# Substitutions in a minibinder against an OsmC family protein

The target was a bacterial OsmC family protein.

Target sequence: MESKVVWKGGMAFTGSVAGSGYLIPLDSDEEVGGRDLGFRPLQLFAIGLVGCTGMDVISILQKKRVEVTDFEVSAEIERAEQHPKIFTKILLTYKVTGKNIYRKDVERAVELSENKYCPAQAMLVKSAEISHQIIIEEKE

Starting binder sequence: NEVKRIEKSGRNIIENASNDTKLSVSYYLMYADDVLFDAGMSEKEIDALLARIVKEAGGKKDAIRKKAVAAMKKQLAIYLAKAAQ

Backbone model:
Amino acid sequence: MESKVVWKGGMAFTGSVAGSGYLIPLDSDEEVGGRDLGFRPLQLFAIGLVGCTGMDVISILQKKRVEVTDFEVSAEIERAEQHPKIFTKILLTYKVTGKNIYRKDVERAVELSENKYCPAQAMLVKSAEISHQIIIEEKE
Amino acid sequence: NEVKRIEKSGRNIIENASNDTKLSVSYYLMYADDVLFDAGMSEKEIDALLARIVKEAGGKKDAIRKKAVAAMKKQLAIYLAKAAQ
Repeated sequence: MESKVVWKGGMAFTGSVAGSGYLIPLDSDEEVGGRDLGFRPLQLFAIGLVGCTGMDVISILQKKRVEVTDFEVSAEIERAEQHPKIFTKILLTYKVTGKNIYRKDVERAVELSENKYCPAQAMLVKSAEISHQIIIEEKE
Repeated sequence: NEVKRIEKSGRNIIENASNDTKLSVSYYLMYADDVLFDAGMSEKEIDALLARIVKEAGGKKDAIRKKAVAAMKKQLAIYLAKAAQ
């Protein structure tokens, strides 16, 4: 995997990964000289984390043929007060909406991702405490 | 009940892993981990079994898929037989 950012003036960059064809806008806020025209770099770490574990969980539920109609994973993140301000605590919230959702199916999928199969969690758990909660909503 | 849930989920995963031949190795291992655990295998036994599957398959994806499917079928059958007693 080869990745790069290309400076576009000010604090703006365009990010890419070789062979993907996708471009990601990066920028900062005005307090550090940016124009808010893209993601802050550290926000991509957070998105990568929730995306990585989200794919693990939804893939298991889909293969079980669980009737999921909506699914989201979010992260609440605390950062160190001192530089470098790394992630120190992360709360992942898995929200699963559908019909006949059994909590144990979701709990096991989350445990598998967290403990064994999510490389983003495996990297971040070395410097941050990661915990989770699960919200299940029945759809009419 | 719990037995019916485990049977249904396990059969669905086994069918999908048998038919979906282009998934990554990690997904086949993750699906097998899930089914084996539901079917009463300990985490230590699961870790040892999955490591052996990868080694015996020489890291080859299709061989891993087939061995993982076979392992899931075997353990689910053992679980269902015990639940019927």

Every structure and binding outcome described here was predicted by computation, and none was measured.

## D33L/D38N

We began with the starting binder as the template. Its Asp33 formed salt bridges with target Arg108 and Lys116, touched Leu112 and hydrogen-bonded to Tyr117, while its Asp38 paired with target Lys64. They became leucine and asparagine.

This design was predicted to bind far more weakly, and no reliable pose emerged. Removing both charges probably left those basic target residues short of partners.

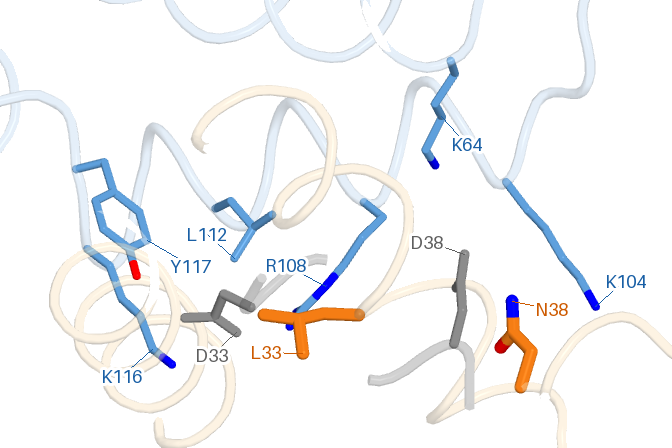
D33L/D38N overlaid on the template's pose, with old side chains gray, new ones orange, and target residues including Lys64, Arg108 and Lys116 blue. Dashes in these pictures mark polar contacts in a single prediction; the text follows the consensus of the predictions, so the two can differ.

## I13Y/F37Q

Binder Ile13 lay against target Lys63 and Lys64, and binder Phe37 against target Arg108. Tyrosine and glutamine took their places.

The pair was predicted to destabilize the complex severely, leaving the binder's placement uncertain. Lysine and arginine have long hydrocarbon stems, and either substitution may have spoiled the packing against them.

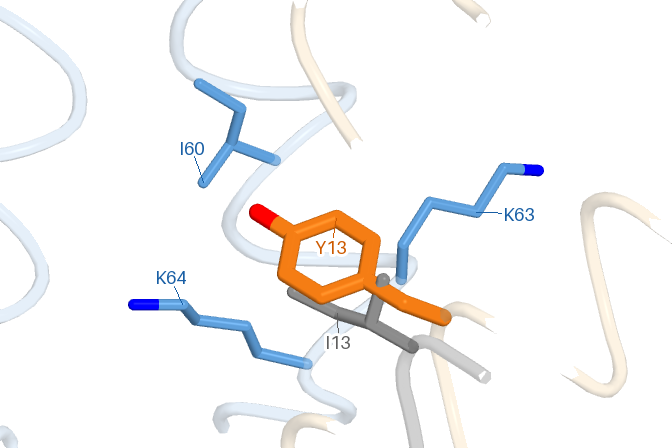
I13Y beside target Ile60, Lys63 and Lys64.

## E43G/D47G

On the binder's third helix, Glu43 formed salt bridges with target Arg108 and Lys116, and Asp47 with Lys116. Both became glycine.

Much weaker binding was predicted, without a dependable pose. Glycine cannot make these bridges and also tends to loosen helices, so either effect could have been responsible.

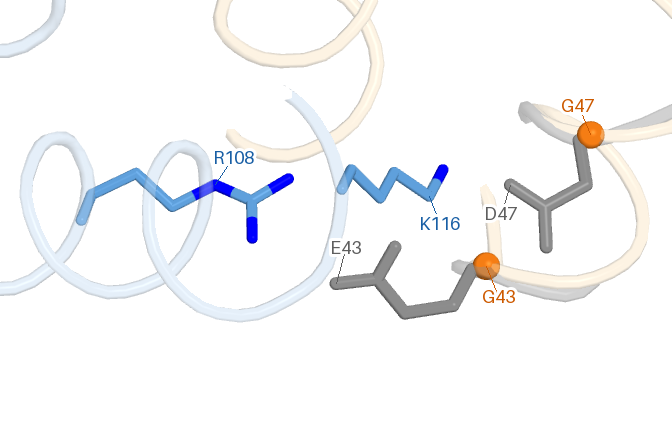
E43G/D47G near target Arg108 and Lys116.

## I13T/D33S

Here threonine replaced binder Ile13, which touched target Lys63 and Lys64. Serine replaced binder Asp33, the partner of target Arg108 and Lys116.

The design was predicted to bind more weakly. Thr13 only grazed its lysines, although binder Asp34 gained contact with target Lys64. Ser33 kept the hydrogen bond to target Tyr117 and made a backbone hydrogen bond to Arg108, but the salt bridges were gone. Small polar groups apparently could not make up for the lost charge and packing.

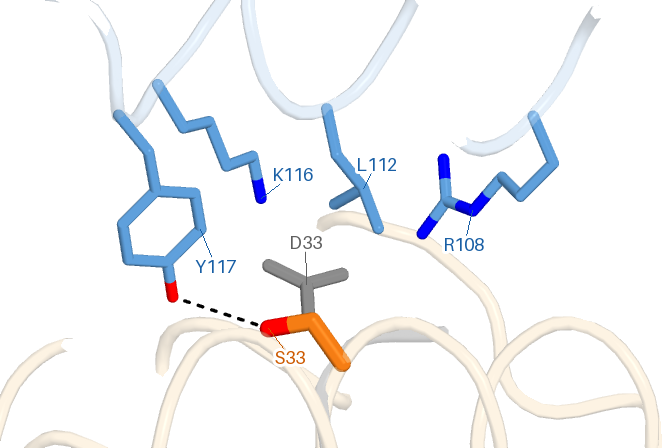
D33S with target Arg108, Leu112, Lys116 and Tyr117.

## R5P/M30W/D34H

Binder Arg5 touched target Tyr102 and paired with Asp105. Binder Met30 rested on target Asp56, Ile60, Leu112 and Tyr117, and binder Asp34 paired with target Lys64. They became proline, tryptophan and histidine.

Together these were predicted to destabilize the complex greatly. With no trustworthy pose, we could only suspect that proline disturbed the first helix, tryptophan crowded its site, or histidine fitted poorly.

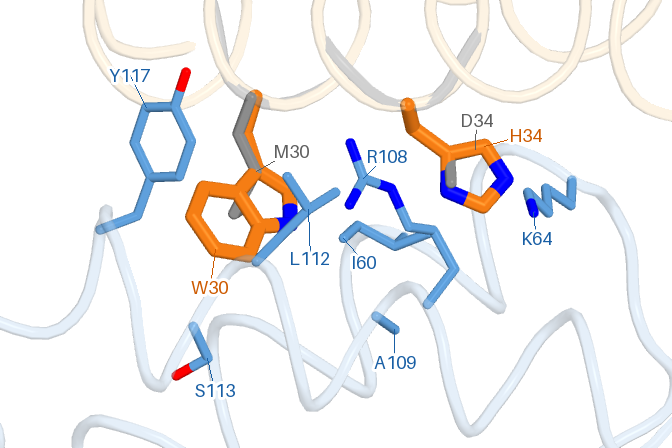
M30W/D34H overlaid on the template's pose, near target Ile60, Lys64, Leu112 and Tyr117.

## N16F/S18K/A68L

Binder Asn16 touched target Lys63 and hydrogen-bonded to its backbone, whereas binder Ser18 and Ala68 had no consistent target contact. They became phenylalanine, lysine and leucine.

This design was predicted to bind more tightly and became the template. Phe16 lay against target Lys63 without the hydrogen bond, and Lys18 and Leu68 still made no lasting contact. Binder Asn12 lost its hydrogen bond to target Arg65, and binder Met30 its contact with target Leu112. The ring may have covered the lysine's stem better, or the other substitutions may have helped the fold; the contacts alone did not explain the gain.

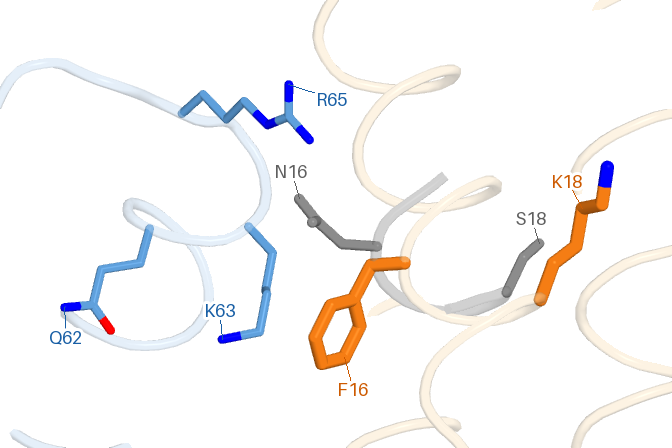
N16F/S18K with target Gln62, Lys63 and Arg65.

## Y27L/M30N/Y31H

On the binder's second helix, Tyr27 touched target Ser59, Met30 touched target Asp56, Ile60 and Tyr117, and Tyr31 touched target Ser59, Ile60 and Lys63. Leucine, asparagine and histidine replaced them.

The prediction was for far weaker binding, with no settled pose. The smaller and partly more polar side chains probably covered the surface around target Ile60 poorly.

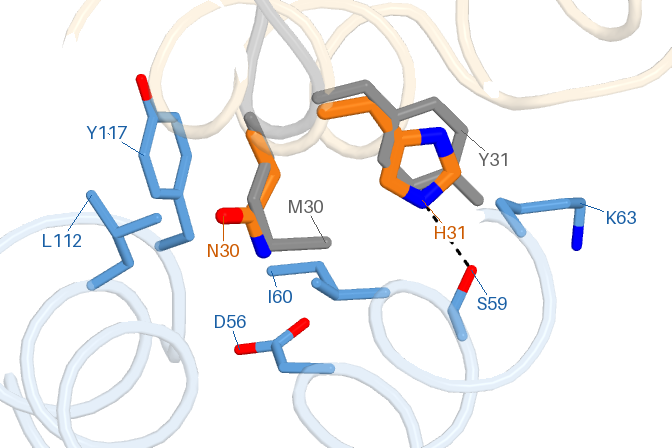
M30N/Y31H facing target Asp56, Ser59, Ile60, Lys63 and Tyr117.

## D33L/D38W/E43Y

This design put leucine, tryptophan and tyrosine in place of binder Asp33, Asp38 and Glu43. Between them, those acids had paired with target Lys64, Arg108 and Lys116.

The substitutions were predicted to destabilize the complex sharply, and the binder could not be placed reliably. As with D33L/D38N, stripping negative charge from opposite a basic surface was the likely cause.

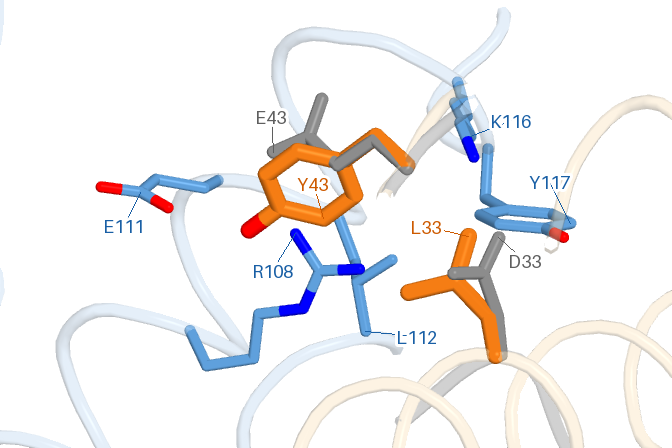
D33L/E43Y overlaid on the template's pose, near target Arg108, Glu111, Leu112 and Lys116.

## E2S/R5E/F16Y

In the template, Glu2 hydrogen-bonded to target Tyr102, Arg5 leaned on the same tyrosine, and Phe16 touched target Lys63. They became serine, glutamate and tyrosine.

The result was predicted to bind much more weakly. Ser2 lost contact, Glu5 hydrogen-bonded to target Tyr102, and Tyr16 stayed on target Lys63. Despite some gains elsewhere, binder Asn12 lost its hydrogen bond to the target's Lys64 backbone, and binder Tyr27 left target Ser59. Reversing a charge near target Asp105 may have shifted the binder.

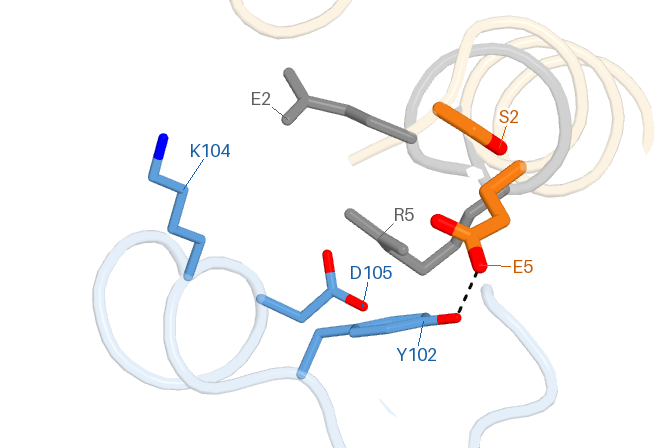
E2S/R5E beside target Tyr102, Lys104 and Asp105.

## N12E/D47E

Binder Asn12 hydrogen-bonded to the backbone of target Lys64 and touched Arg65, while binder Asp47 paired with target Lys116. Each became glutamate.

These changes were predicted to destabilize the complex. Glu12 gained a salt bridge with target Arg65 but gave up the backbone bond. Glu47 found no steady partner, and binder Tyr27 again left target Ser59. The new bridge seemingly did not repay those losses.

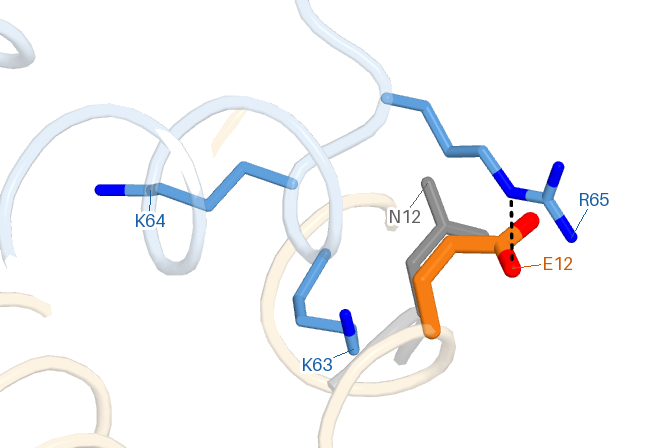
N12E with target Lys63, Lys64 and Arg65.

## R5K/F16L/F37T

Binder Arg5, Phe16 and Phe37 rested on target Tyr102, Lys63 and Arg108, respectively. They became lysine, leucine and threonine.

Binding was predicted to be far weaker, and the pose was unresolved. Each substitution removed a flat group, so lost packing surface was a plausible reason, even with the charge preserved.

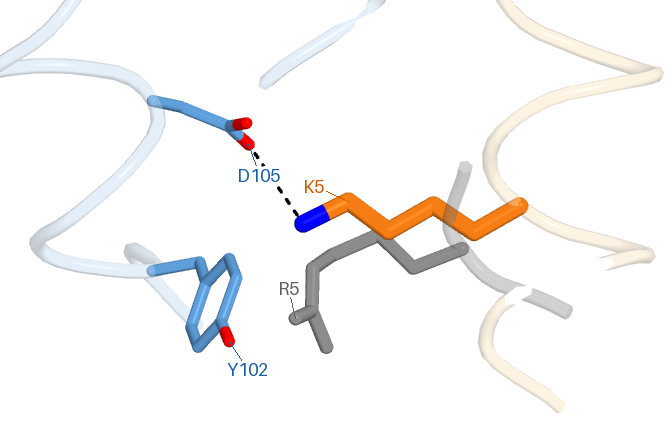
R5K near target Tyr102 and Asp105.

## R5E/F37D

Next, glutamate replaced binder Arg5, which touched target Tyr102, and aspartate replaced binder Phe37, which covered target Arg108.

This combination was predicted to destabilize the complex strongly. Glu5 still touched Tyr102 but sat near the like charge of target Asp105. Asp37 scarcely reached Arg108, and binder Glu43 lost its bridge to that arginine. Repulsion and lost packing probably both contributed: placing an acid near an arginine did not guarantee a salt bridge.

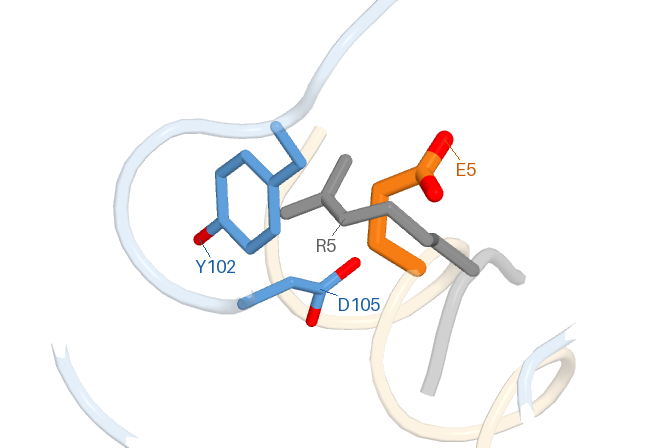
R5E near target Tyr102 and Asp105.

## R5D/Y31F

Binder Arg5, against target Tyr102, became aspartate. Binder Tyr31, against target Ser59, Ile60 and Lys63, became phenylalanine.

The design was predicted to bind far more weakly. Phe31 kept the same neighbors, and binder Met30 regained target Leu112, but Asp5 only brushed Tyr102 and binder Asn12 lost its bond to the target backbone. This pointed toward position 5, though a role for the missing hydroxyl could not be excluded.

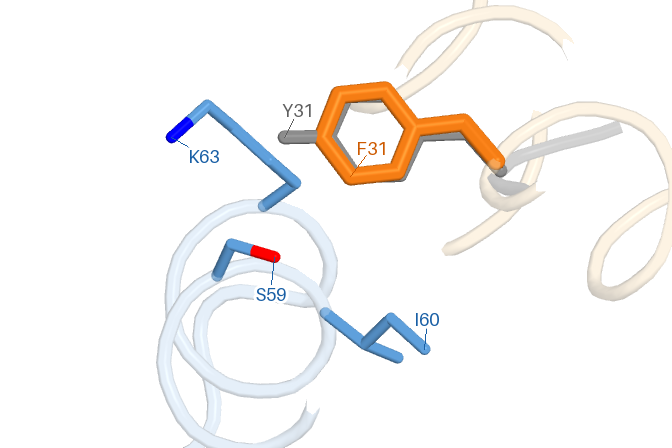
Y31F against target Ser59, Ile60 and Lys63.

## T21S/D34Y

Binder Thr21, in a loop without steady target contact, became serine. Binder Asp34, which paired with target Lys64 and touched Leu112, became tyrosine.

The pair was predicted to stabilize the complex and was carried into the template. Ser21 made no lasting contact, while Tyr34 reached target Ile60, Lys64, Arg108, Ala109 and Leu112 and hydrogen-bonded to Lys64. That lysine also gained a hydrogen bond with binder Ser9 and lost its bridge to binder Asp38. The ring's broad packing plausibly outweighed the lost salt bridges, although D34Y was never tested alone.

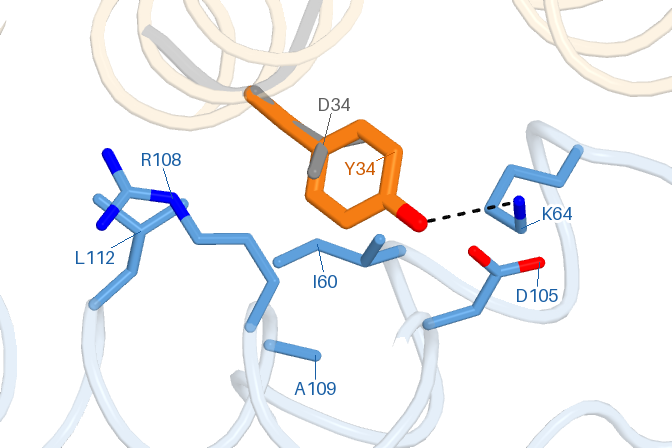
D34Y among target Ile60, Lys64, Arg108, Ala109 and Leu112.

## D33E/F37M

Binder Asp33 still paired with target Arg108 and Lys116 and hydrogen-bonded to Tyr117, and binder Phe37 still covered Arg108. Glutamate and methionine replaced them.

Far weaker binding was predicted, with no credible pose. Charge and hydrophobic character were preserved, which suggested that length or shape mattered at one or both sites.

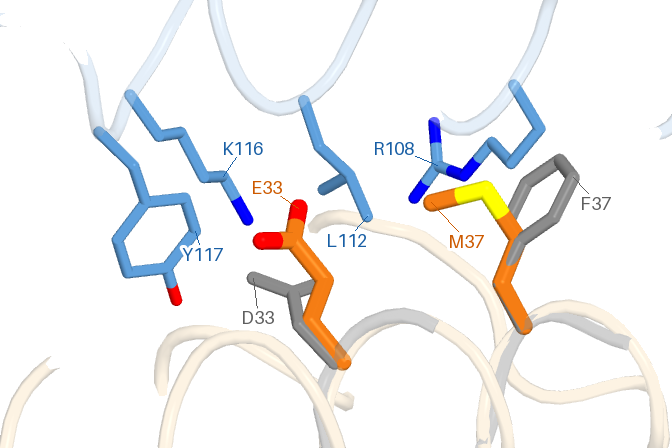
D33E/F37M overlaid on the template's pose, with target Arg108, Leu112, Lys116 and Tyr117.

## F16I/Y34L

Binder Phe16, on target Lys63, became isoleucine. Binder Tyr34, lodged among target Ile60, Lys64, Arg108, Ala109 and Leu112, became leucine.

These substitutions were predicted to destabilize the complex greatly, and no pose could be trusted. The branched side chains probably lacked the rings' reach, and leucine had no hydroxyl to offer Lys64.

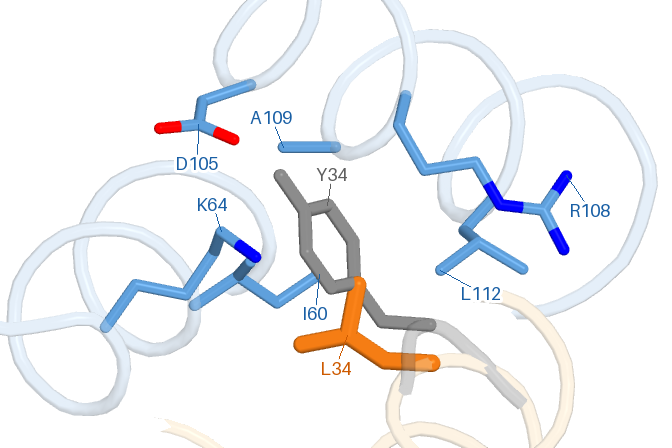
Y34L among target Ile60, Lys64, Arg108, Ala109 and Leu112.

## What the predictions favored

The best design carried N16F/S18K/T21S/D34Y/A68L. It was predicted to bind far more tightly than the starting binder, with a confidently modelled interface.

Final binder sequence: NEVKRIEKSGRNIIEFAKNDSKLSVSYYLMYADYVLFDAGMSEKEIDALLARIVKEAGGKKDAIRKKLVAAMKKQLAIYLAKAAQ

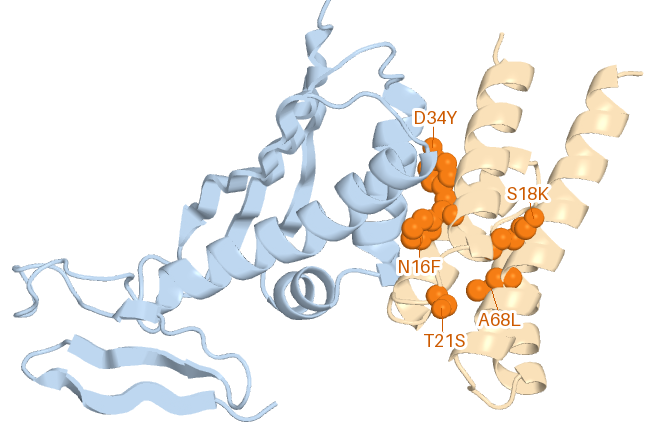
The final complex, with the target pale blue, the binder pale orange and the substituted side chains as orange spheres.

The predictions favored a binder that covered the target's nonpolar patch at Ile60, Leu112 and Tyr117 while pairing with the basic residues around it. The binder's second helix carried much of this interface, with methionine at 30, aromatic rings at 27, 31, 34 and 37, and a short acid at 33. On its third helix, Glu43 and Asp47 supplied further acids for target Arg108 and Lys116. On its first helix, the favored residues were Arg5 near target Tyr102 and Asp105, Asn12 for the backbone hydrogen bond, and nonpolar Ile13 and Phe16 against the target's lysines.

Because substitutions always came in groups, each single-position preference remained an inference. The predictions disfavored designs that put an acid at binder position 5, neutralized or lengthened Asp33, removed the third helix's acids, or gave up the rings at 16, 34 or 37. Trading away salt bridges was favored only in the design where tyrosine at 34 brought both broad packing and a hydrogen bond.